Researcher: The target is ribosomal-protein-alanine N-acetyltransferase from Rhodothalassium salexigens.

Target sequence: MTDGRPEPAAADRQPPTVRPVRATDAESLHAVHAQCFDPRSGEFWRRSDLVAALDQPTMTALVAETPAGVTMGYALARRAADQAEILSLGVAPDNRRSGCARHLLRQMVKRLKRQGVSHVFLEVRETNVAARALYEAAGFRVIGRRRAYYLSHDGTRTDGLTMMVNTSRDLFNGTA

Starting minibinder: LRRQFERLLRKYGITEEQAAPFREALERFLDSGDFSDPAARDLLRQFARIVLRNGLSMSFVFEFAPVLQKEIRRRR

Predicted starting complex, target first:
């Protein structure tokens, strides 16, 4: 009798798939989010708030999956006319060295461009070196700073950086 | 519209001095009689510039946008 176990080598060889979020993804997406952000931080989304946000017509939400369909990461953005804001981008800790964040970011900006967005904004803690490096490599540039904006769980505050990219730019053009 | 605009100013801790250029832009928009999508986009761009100049949160603009869209639909 053949067992029902899928062949793991075939699933592991395929690159991550990025696709739009479906209603059924909310729990797995929030589980990844909770691995990425402290519940006491200002970046944390309650599950109910995430579900409500996913239902908004101006929201673009993407999920990255392994070939086996396991959620690796996600990106959320909201659109206002020809501008968009990336609200959140998270990759499960076990998947952070796989290029998943780069792929999610590239696909998000590409999709926003197709929706008529010309400029994409995001806000990031000044102290978040890894995220800043990712965004700078993608071609985002710092265009503003908010003093003492982010509250940490230990009660200290850090500056927030506003970064922006033009959607005409090829993200991660191989040298950045 | 003005009520929700003022609520958002308070939510984001925008001081009265910081709010003045937002109010000026909003009142010019309302007085213009032009409630087209290009005019709304121009107002949102003006708000974005004010936000960036003053080190405020872009989230103010993105939360205001659906309020603005609801209002211009009512006026059509």
């Amino acid at each position: 009798m053949t067992d029902g176990r899928p062949e793991p080598a075939a699933a592991d060889r395929q690159p991550p798939t990025v696709r739009p979020v479906r209603a059924t993804d909310a729990e797995s997406l929030h589980a990844v989010h909770a691995q990425c952000f402290d519940p006491r931080s200002g970046e944390f989304w309650r599950r109910s708030d995430l579900v409500a946000a996913l239902d908004q017509p101006t929201m673009t939400a993407l999920v990255a999956e392994t070939p086996a369909g396991v959620t690796m990461g996600y990106a959320l953005a909201r659109r206002a006319a020809d501008q968009a804001e990336i609200l959140s981008l998270g990759v499960a800790p076990d998947n952070r060295r796989s290029g998943c964040a780069r792929h999610l970011l590239r696909q998000m900006v590409k999709r926003l461009k197709r929706q008529g967005v010309s400029h994409v904004f995001l806000e990031v803690r000044e102290t978040n070196v890894a995220a800043r490096a990712l965004y700078e490599a993608a071609g985002f540039r710092v265009i503003g700073r908010r003093r003492a904006y982010y509250l940490s769980h230990d009660g200290t505050r850090t500056d927030g950086l506003t970064m922006m990219v033009n959607t005409s730019r090829d993200l991660f053009n191989g040298t950045a | 519209l003005r009520r929700q605009f003022e609520r958002l100013l308070r939510k984001y801790g925008i001081t009265e001095e910081q709010a003045a250029p937002f109010r000026e832009a909003l009142e010019r928009f309302l007085d213009s009689g032009d409630f087209s999508d290009p005019a709304a986009r121009d107002l949102l761009r003006q708000f974005a510039r004010i936000v960036l100049r003053n080190g405020l949160s872009m989230s103010f603009v993105f939360e205001f946008a659906p309020v603005l869209q609801k209002e211009i639909r009512r006026r059509r």

Modeller: All structures and binding outcomes here come from computation, not measurement.

Researcher: What does M58W do to the binder?

Modeller: M58, in helix 4, rests against the target's F121. The change is predicted to weaken binding, and the mutant has no reliable pose. Tryptophan's rigid double ring may be too bulky where flexible methionine fits.

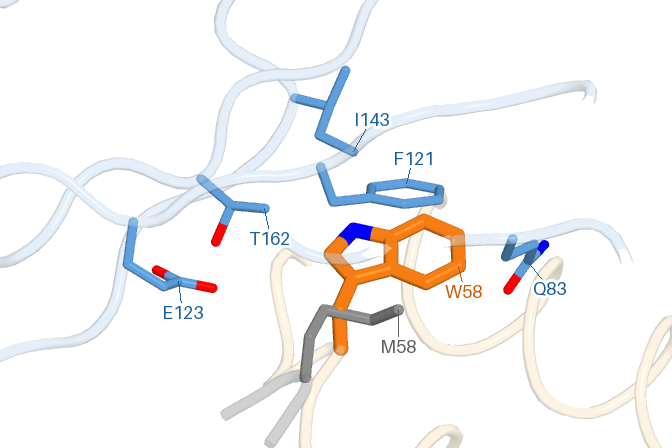
Binder change M58W near target F121, E123 and I143, with the old side chain gray, the new one orange and target residues blue. Dashes in these pictures mark polar contacts in a single prediction; the discussion ignores those that don't recur across predictions.

Researcher: And L52H, in helix 3?

Modeller: L52 lies against the target's I143. The predicted effect is negative, leaving the binder's placement uncertain. A polar histidine is probably a poorer partner than leucine for that hydrophobic side chain.

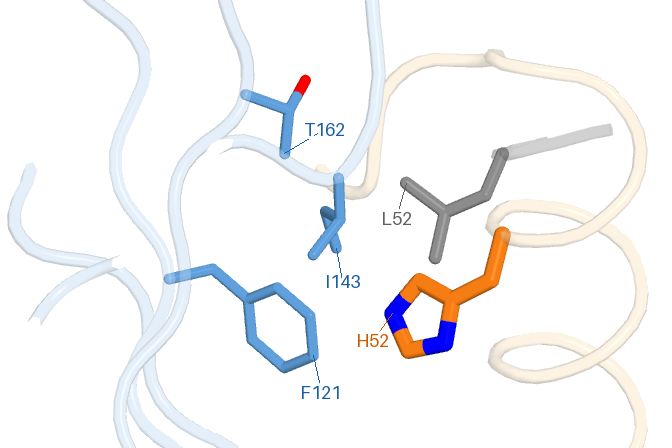
Binder change L52H near target F121, I143 and T162.

Researcher: What about L56M+S59A+F62Q?

Modeller: Loop residue L56 grazes the target's R146. In helix 4, S59 hydrogen-bonds to target E85, and F62 lies across the target stretches R78 to A80 and Q83 to E85. The modelled interface deteriorates sharply, with no dependable pose. Losing the broad phenyl contact is a plausible cause, but the changes cannot be separated.

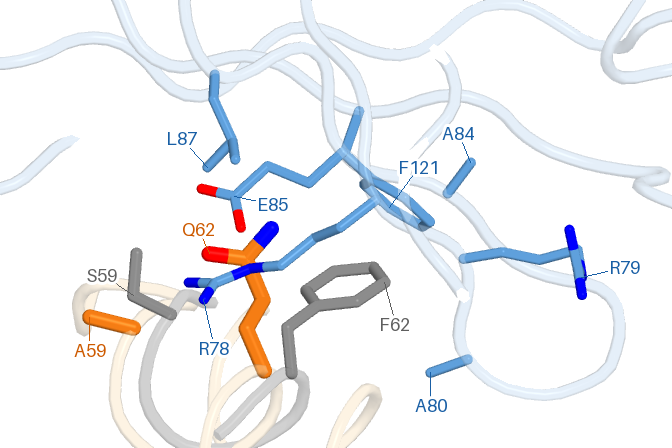
Binder changes F62Q and S59A, overlaid on the reference pose, near target R78, A80 and E85.

Researcher: How does F62E fare alone?

Modeller: It replaces the ring covering the target's strands around R78 and E85, and is predicted to weaken binding greatly. No convincing pose emerges. Glutamate offers little nonpolar surface and might be repelled by E85, despite the arginines nearby.

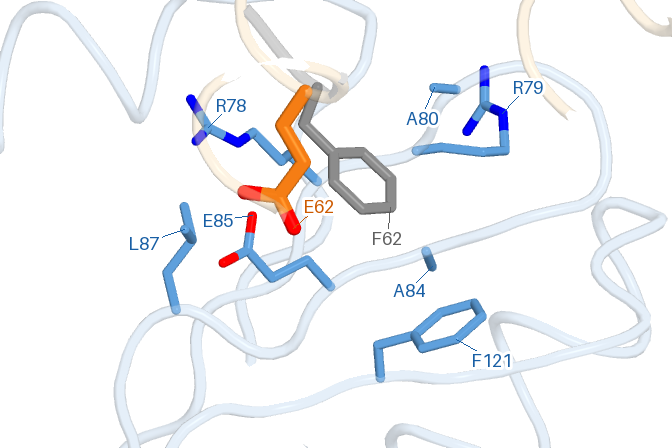
Binder change F62E, overlaid on the reference pose, near target R78, R79 and E85.

Researcher: And F62W?

Modeller: This exchanges the phenyl ring on that patch for a larger aromatic. The modelled interface deteriorates and the pose becomes uncertain. Aromatic character alone seems insufficient, so size and shape probably matter too.

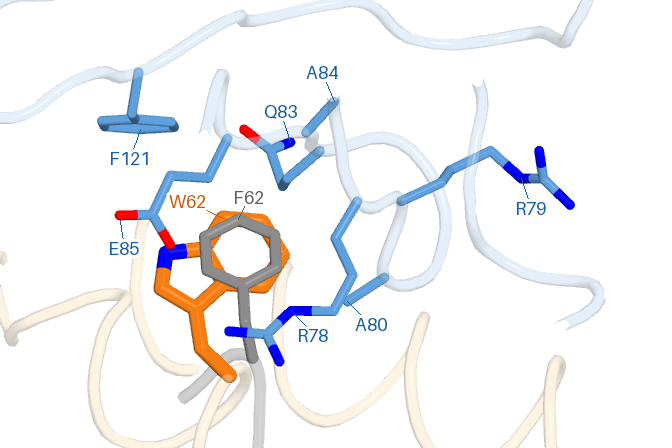
Binder change F62W near target R78, A80 and E85.

Researcher: What happens with A48G+G55L+F62L?

Modeller: A48, in helix 3, only brushes the target's Q83, loop residue G55 skims target R145 and R146, and F62 covers the strand patch. Together the predicted effect is negative, without a trustworthy pose. Leucine lacks a flat face, glycine can loosen a helix, and replacing G55 may strain the loop. Any of these could contribute.

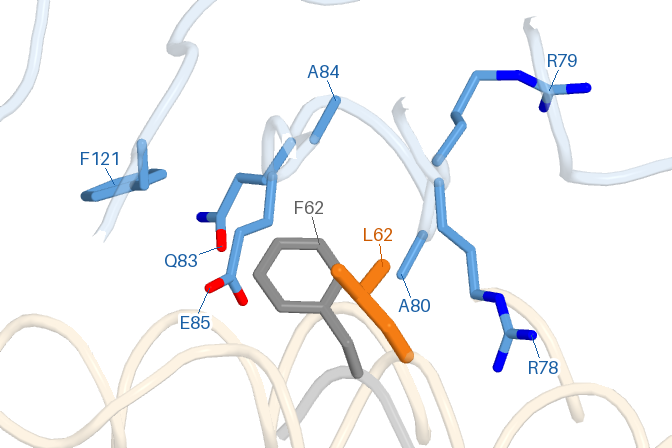
Binder change F62L near target R78, A80 and E85.

Researcher: What about L44A+A48P+F62R?

Modeller: L44, in helix 3, has no lasting target contact, A48 just reaches the target's Q83, and F62 spans the strands. This mutant is predicted to weaken binding severely, and its placement is unresolved. Proline may disrupt helix 3, while arginine would bring positive charge near target R78. Neither effect is isolated.

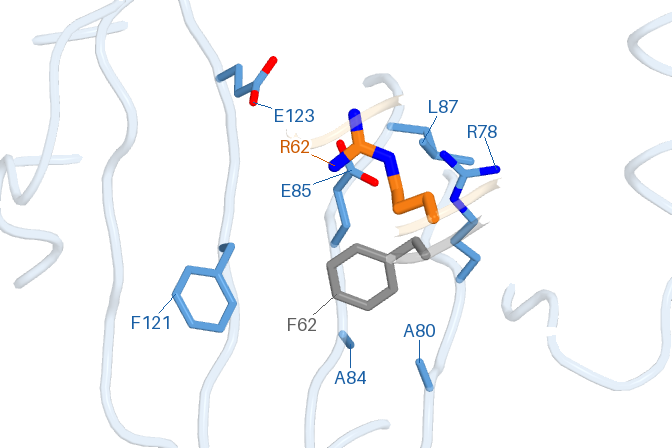
Binder change F62R, overlaid on the reference pose, near target R78, A80 and E85.

Researcher: How about F62H?

Modeller: A flat ring stays where phenylalanine meets the target's A80, A84 and their neighbours. The predicted effect is strongly negative, with no settled pose. Histidine is smaller and more polar, so it probably cannot reproduce the phenyl ring's fit.

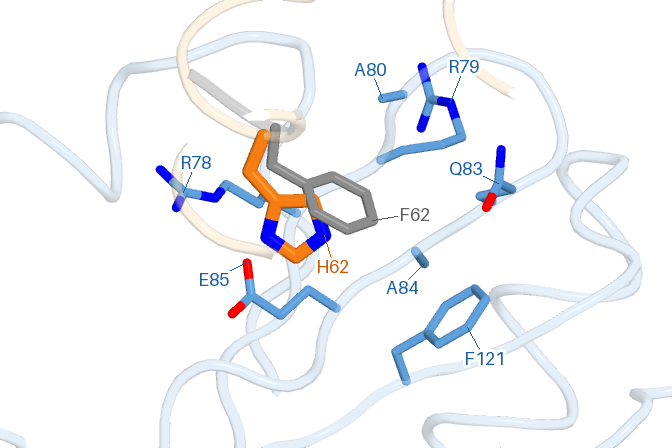
Binder change F62H, overlaid on the reference pose, near target R78, A80 and A84.

Researcher: What does A48V do?

Modeller: A48 makes only glancing contact with the target's Q83. The modelled interface improves greatly, and this mutant becomes the reference. Valine nestles against target Q83 and F121, its extra methyl groups probably filling space that alanine leaves empty. The gain comes even though binder S59 loses its hydrogen bond to target E85.

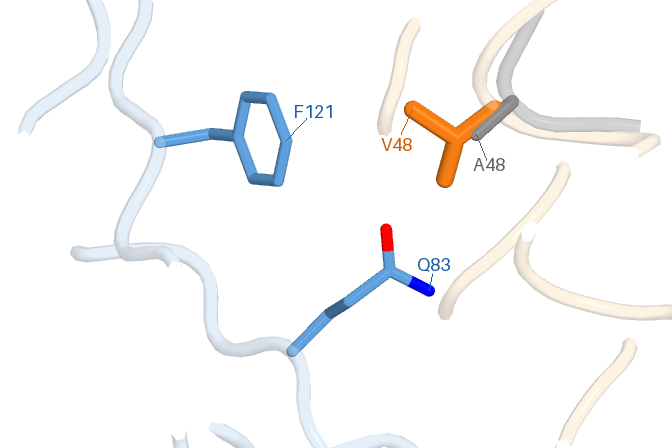
Binder change A48V near target Q83 and F121.

Researcher: And S59H on that background?

Modeller: In the reference, S59 now hydrogen-bonds to the target's R78. The change is predicted to strengthen binding and is carried forward. H59 bonds to target E85 instead. Its longer reach and ring NH probably suit that carboxylate better than serine's short side chain does.

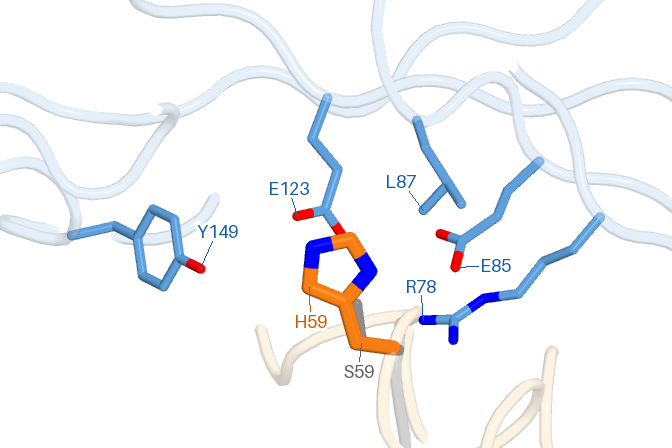
Binder change S59H near target R78, E85 and E123.

Researcher: What if V48A restores the alanine?

Modeller: V48 sits against the target's F121. Trimming it has a large negative predicted effect, and no reliable pose remains. This supports the inference that the hydrophobic contact anchors the binder, even with H59 present.

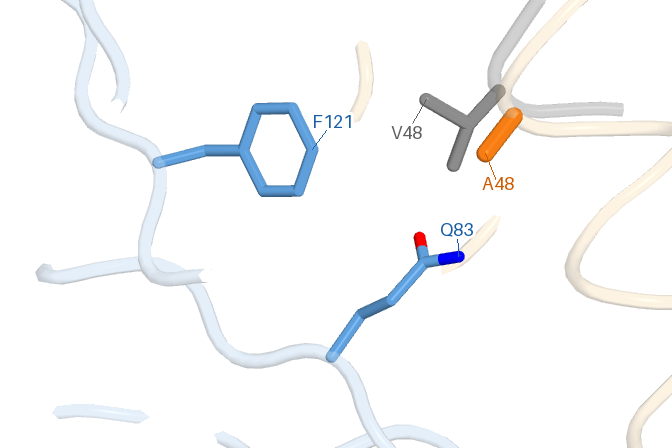
Binder change V48A near target Q83 and F121.

Researcher: How does M58I+E63D+R75Q compare?

Modeller: All lie in helix 4. M58 contacts the target's F121 and E123, with a backbone hydrogen bond to E123. E63 scarcely reaches target R78, and R75 has no persistent target contact. The modelled interface improves, making this the new reference.

I58 keeps methionine's contacts, D63 forms a salt bridge with R78, and Q75 stays off the target. Binder S57 and H59 also gain hydrogen bonds to E123, and H59 leans against it. A tighter polar network may explain the gain, but no single change can take the credit.

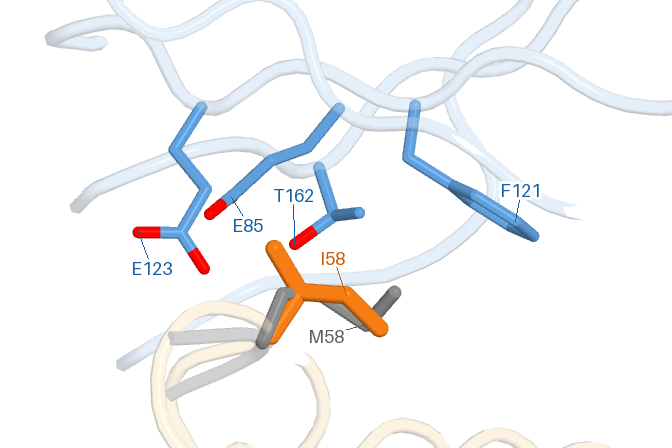
Binder change M58I near target F121, E123 and T162.

Researcher: What about R45K+L52R+F62H?

Modeller: In helix 3, R45 forms a salt bridge with the target's loop residue D82, and L52 touches target I143 and T162. F62 still covers the strand patch. The combination is predicted to weaken binding sharply and yields no credible pose. Lysine keeps the charge, whereas L52R puts charge on a hydrophobic contact. F62H alone was strongly unfavorable earlier, so the cost of the others is unknown.

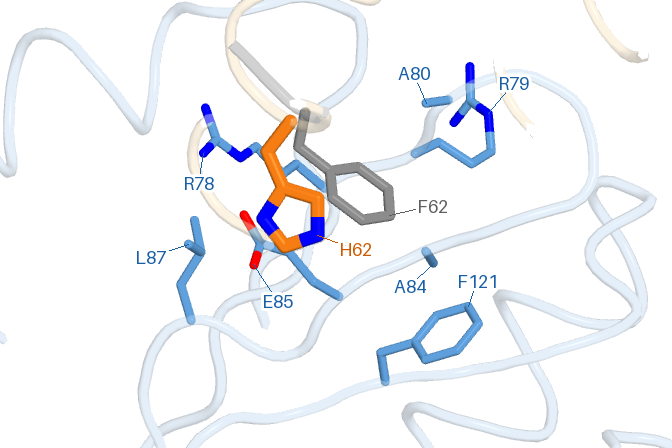
Binder change F62H, overlaid on the reference pose, near target R78, A80 and E85.

Researcher: And S57N?

Modeller: S57, in the loop before helix 4, hydrogen-bonds to the target's E123. The predicted effect is negative. N57 contacts target R146 and hydrogen-bonds to target Y149, but E123 loses its hydrogen bonds to binder position 57, the I58 backbone and H59, along with the H59 packing. The larger side chain seems to pull this segment out of a better arrangement.

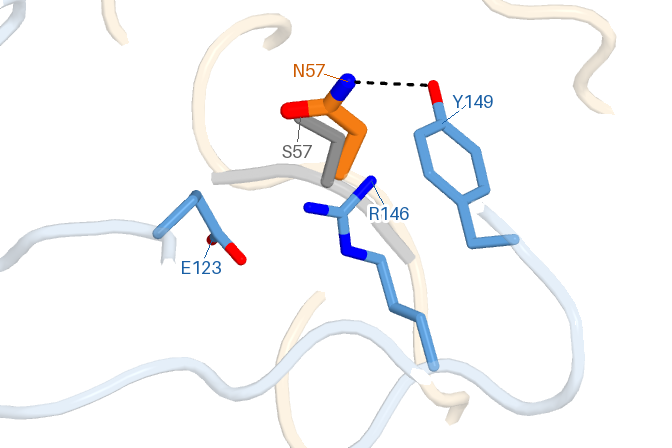
Binder change S57N near target E123, R146 and Y149.

Researcher: What happens with V48Y+H59W+F62H?

Modeller: V48 meets the target's F121, H59 hydrogen-bonds to target E85 and E123, and F62 lies over the strands. The modelled interface deteriorates badly, leaving the pose undetermined. Tyrosine and tryptophan may crowd their sites, though F62H could account for the loss by itself.

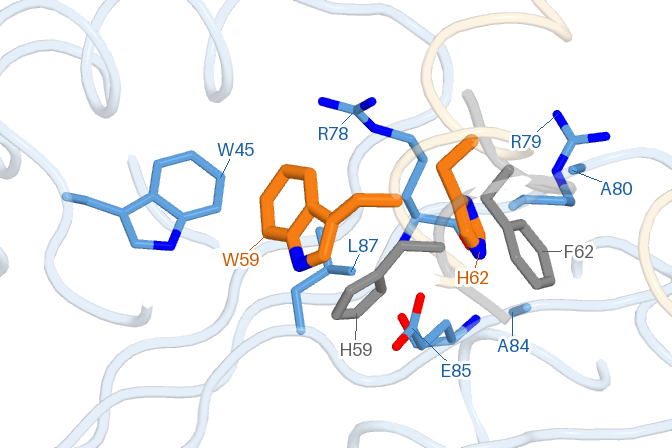
Binder changes F62H and H59W near target R78, A80 and E85.

Researcher: And F62Y?

Modeller: This adds only a hydroxyl to the ring lying between the target's R78 and E85. It is predicted to weaken binding greatly, with no well-defined pose. The hydroxyl may clash or be buried without a partner, but there are no reliable contacts to tell which.

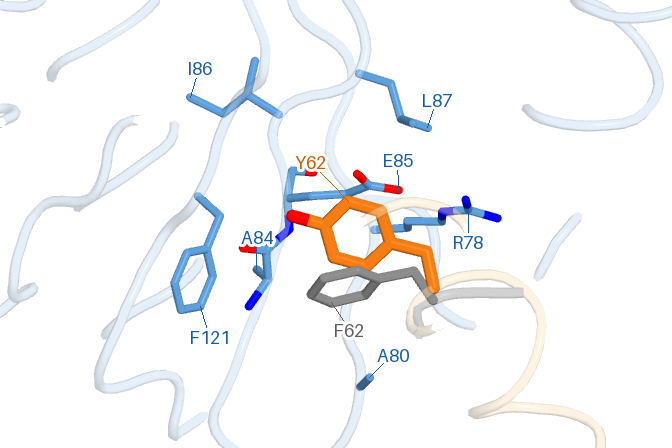
Binder change F62Y, overlaid on the reference pose, near target R78, A84 and E85.

Researcher: Which design is best overall?

Modeller: The reference carrying A48V+M58I+S59H+E63D+R75Q. It is predicted to bind far more strongly than the start, and its interface is modelled with confidence.

Its sequence is: LRRQFERLLRKYGITEEQAAPFREALERFLDSGDFSDPAARDLLRQFVRIVLRNGLSIHFVFDFAPVLQKEIRRQR

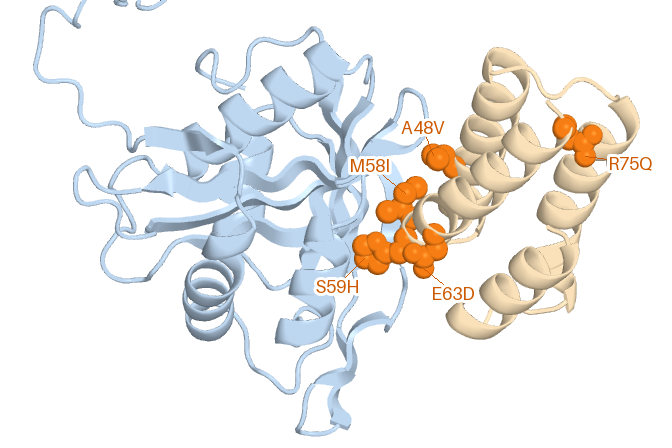
The whole final complex, with the target pale blue, the binder pale orange and side chains that differ from the start as orange spheres.

Researcher: What does this target want from a binder?

Modeller: The predictions favor closely fitted nonpolar side chains on the target's strands. That means phenylalanine at binder position 62, over R78 to A80 and Q83 to E85, since every mutant replacing it fares worse. It also means valine at 48 and isoleucine or methionine at 58 against target F121, with leucine at 52 against target I143 and T162.

Around these, they favor polar partners for the target's charges: binder S57, H59 and the backbone at 58 for E123, and H59 for E85. Salt bridges join binder R45 to target D82 and binder D63 to target R78, though neither is tested alone. Binder R41 adds contact with target A81 and D82, and binder A65 with target A80.

The predictions argue against alanine at 48, histidine at 52, asparagine at 57, tryptophan at 58, and even close aromatic relatives of phenylalanine at 62.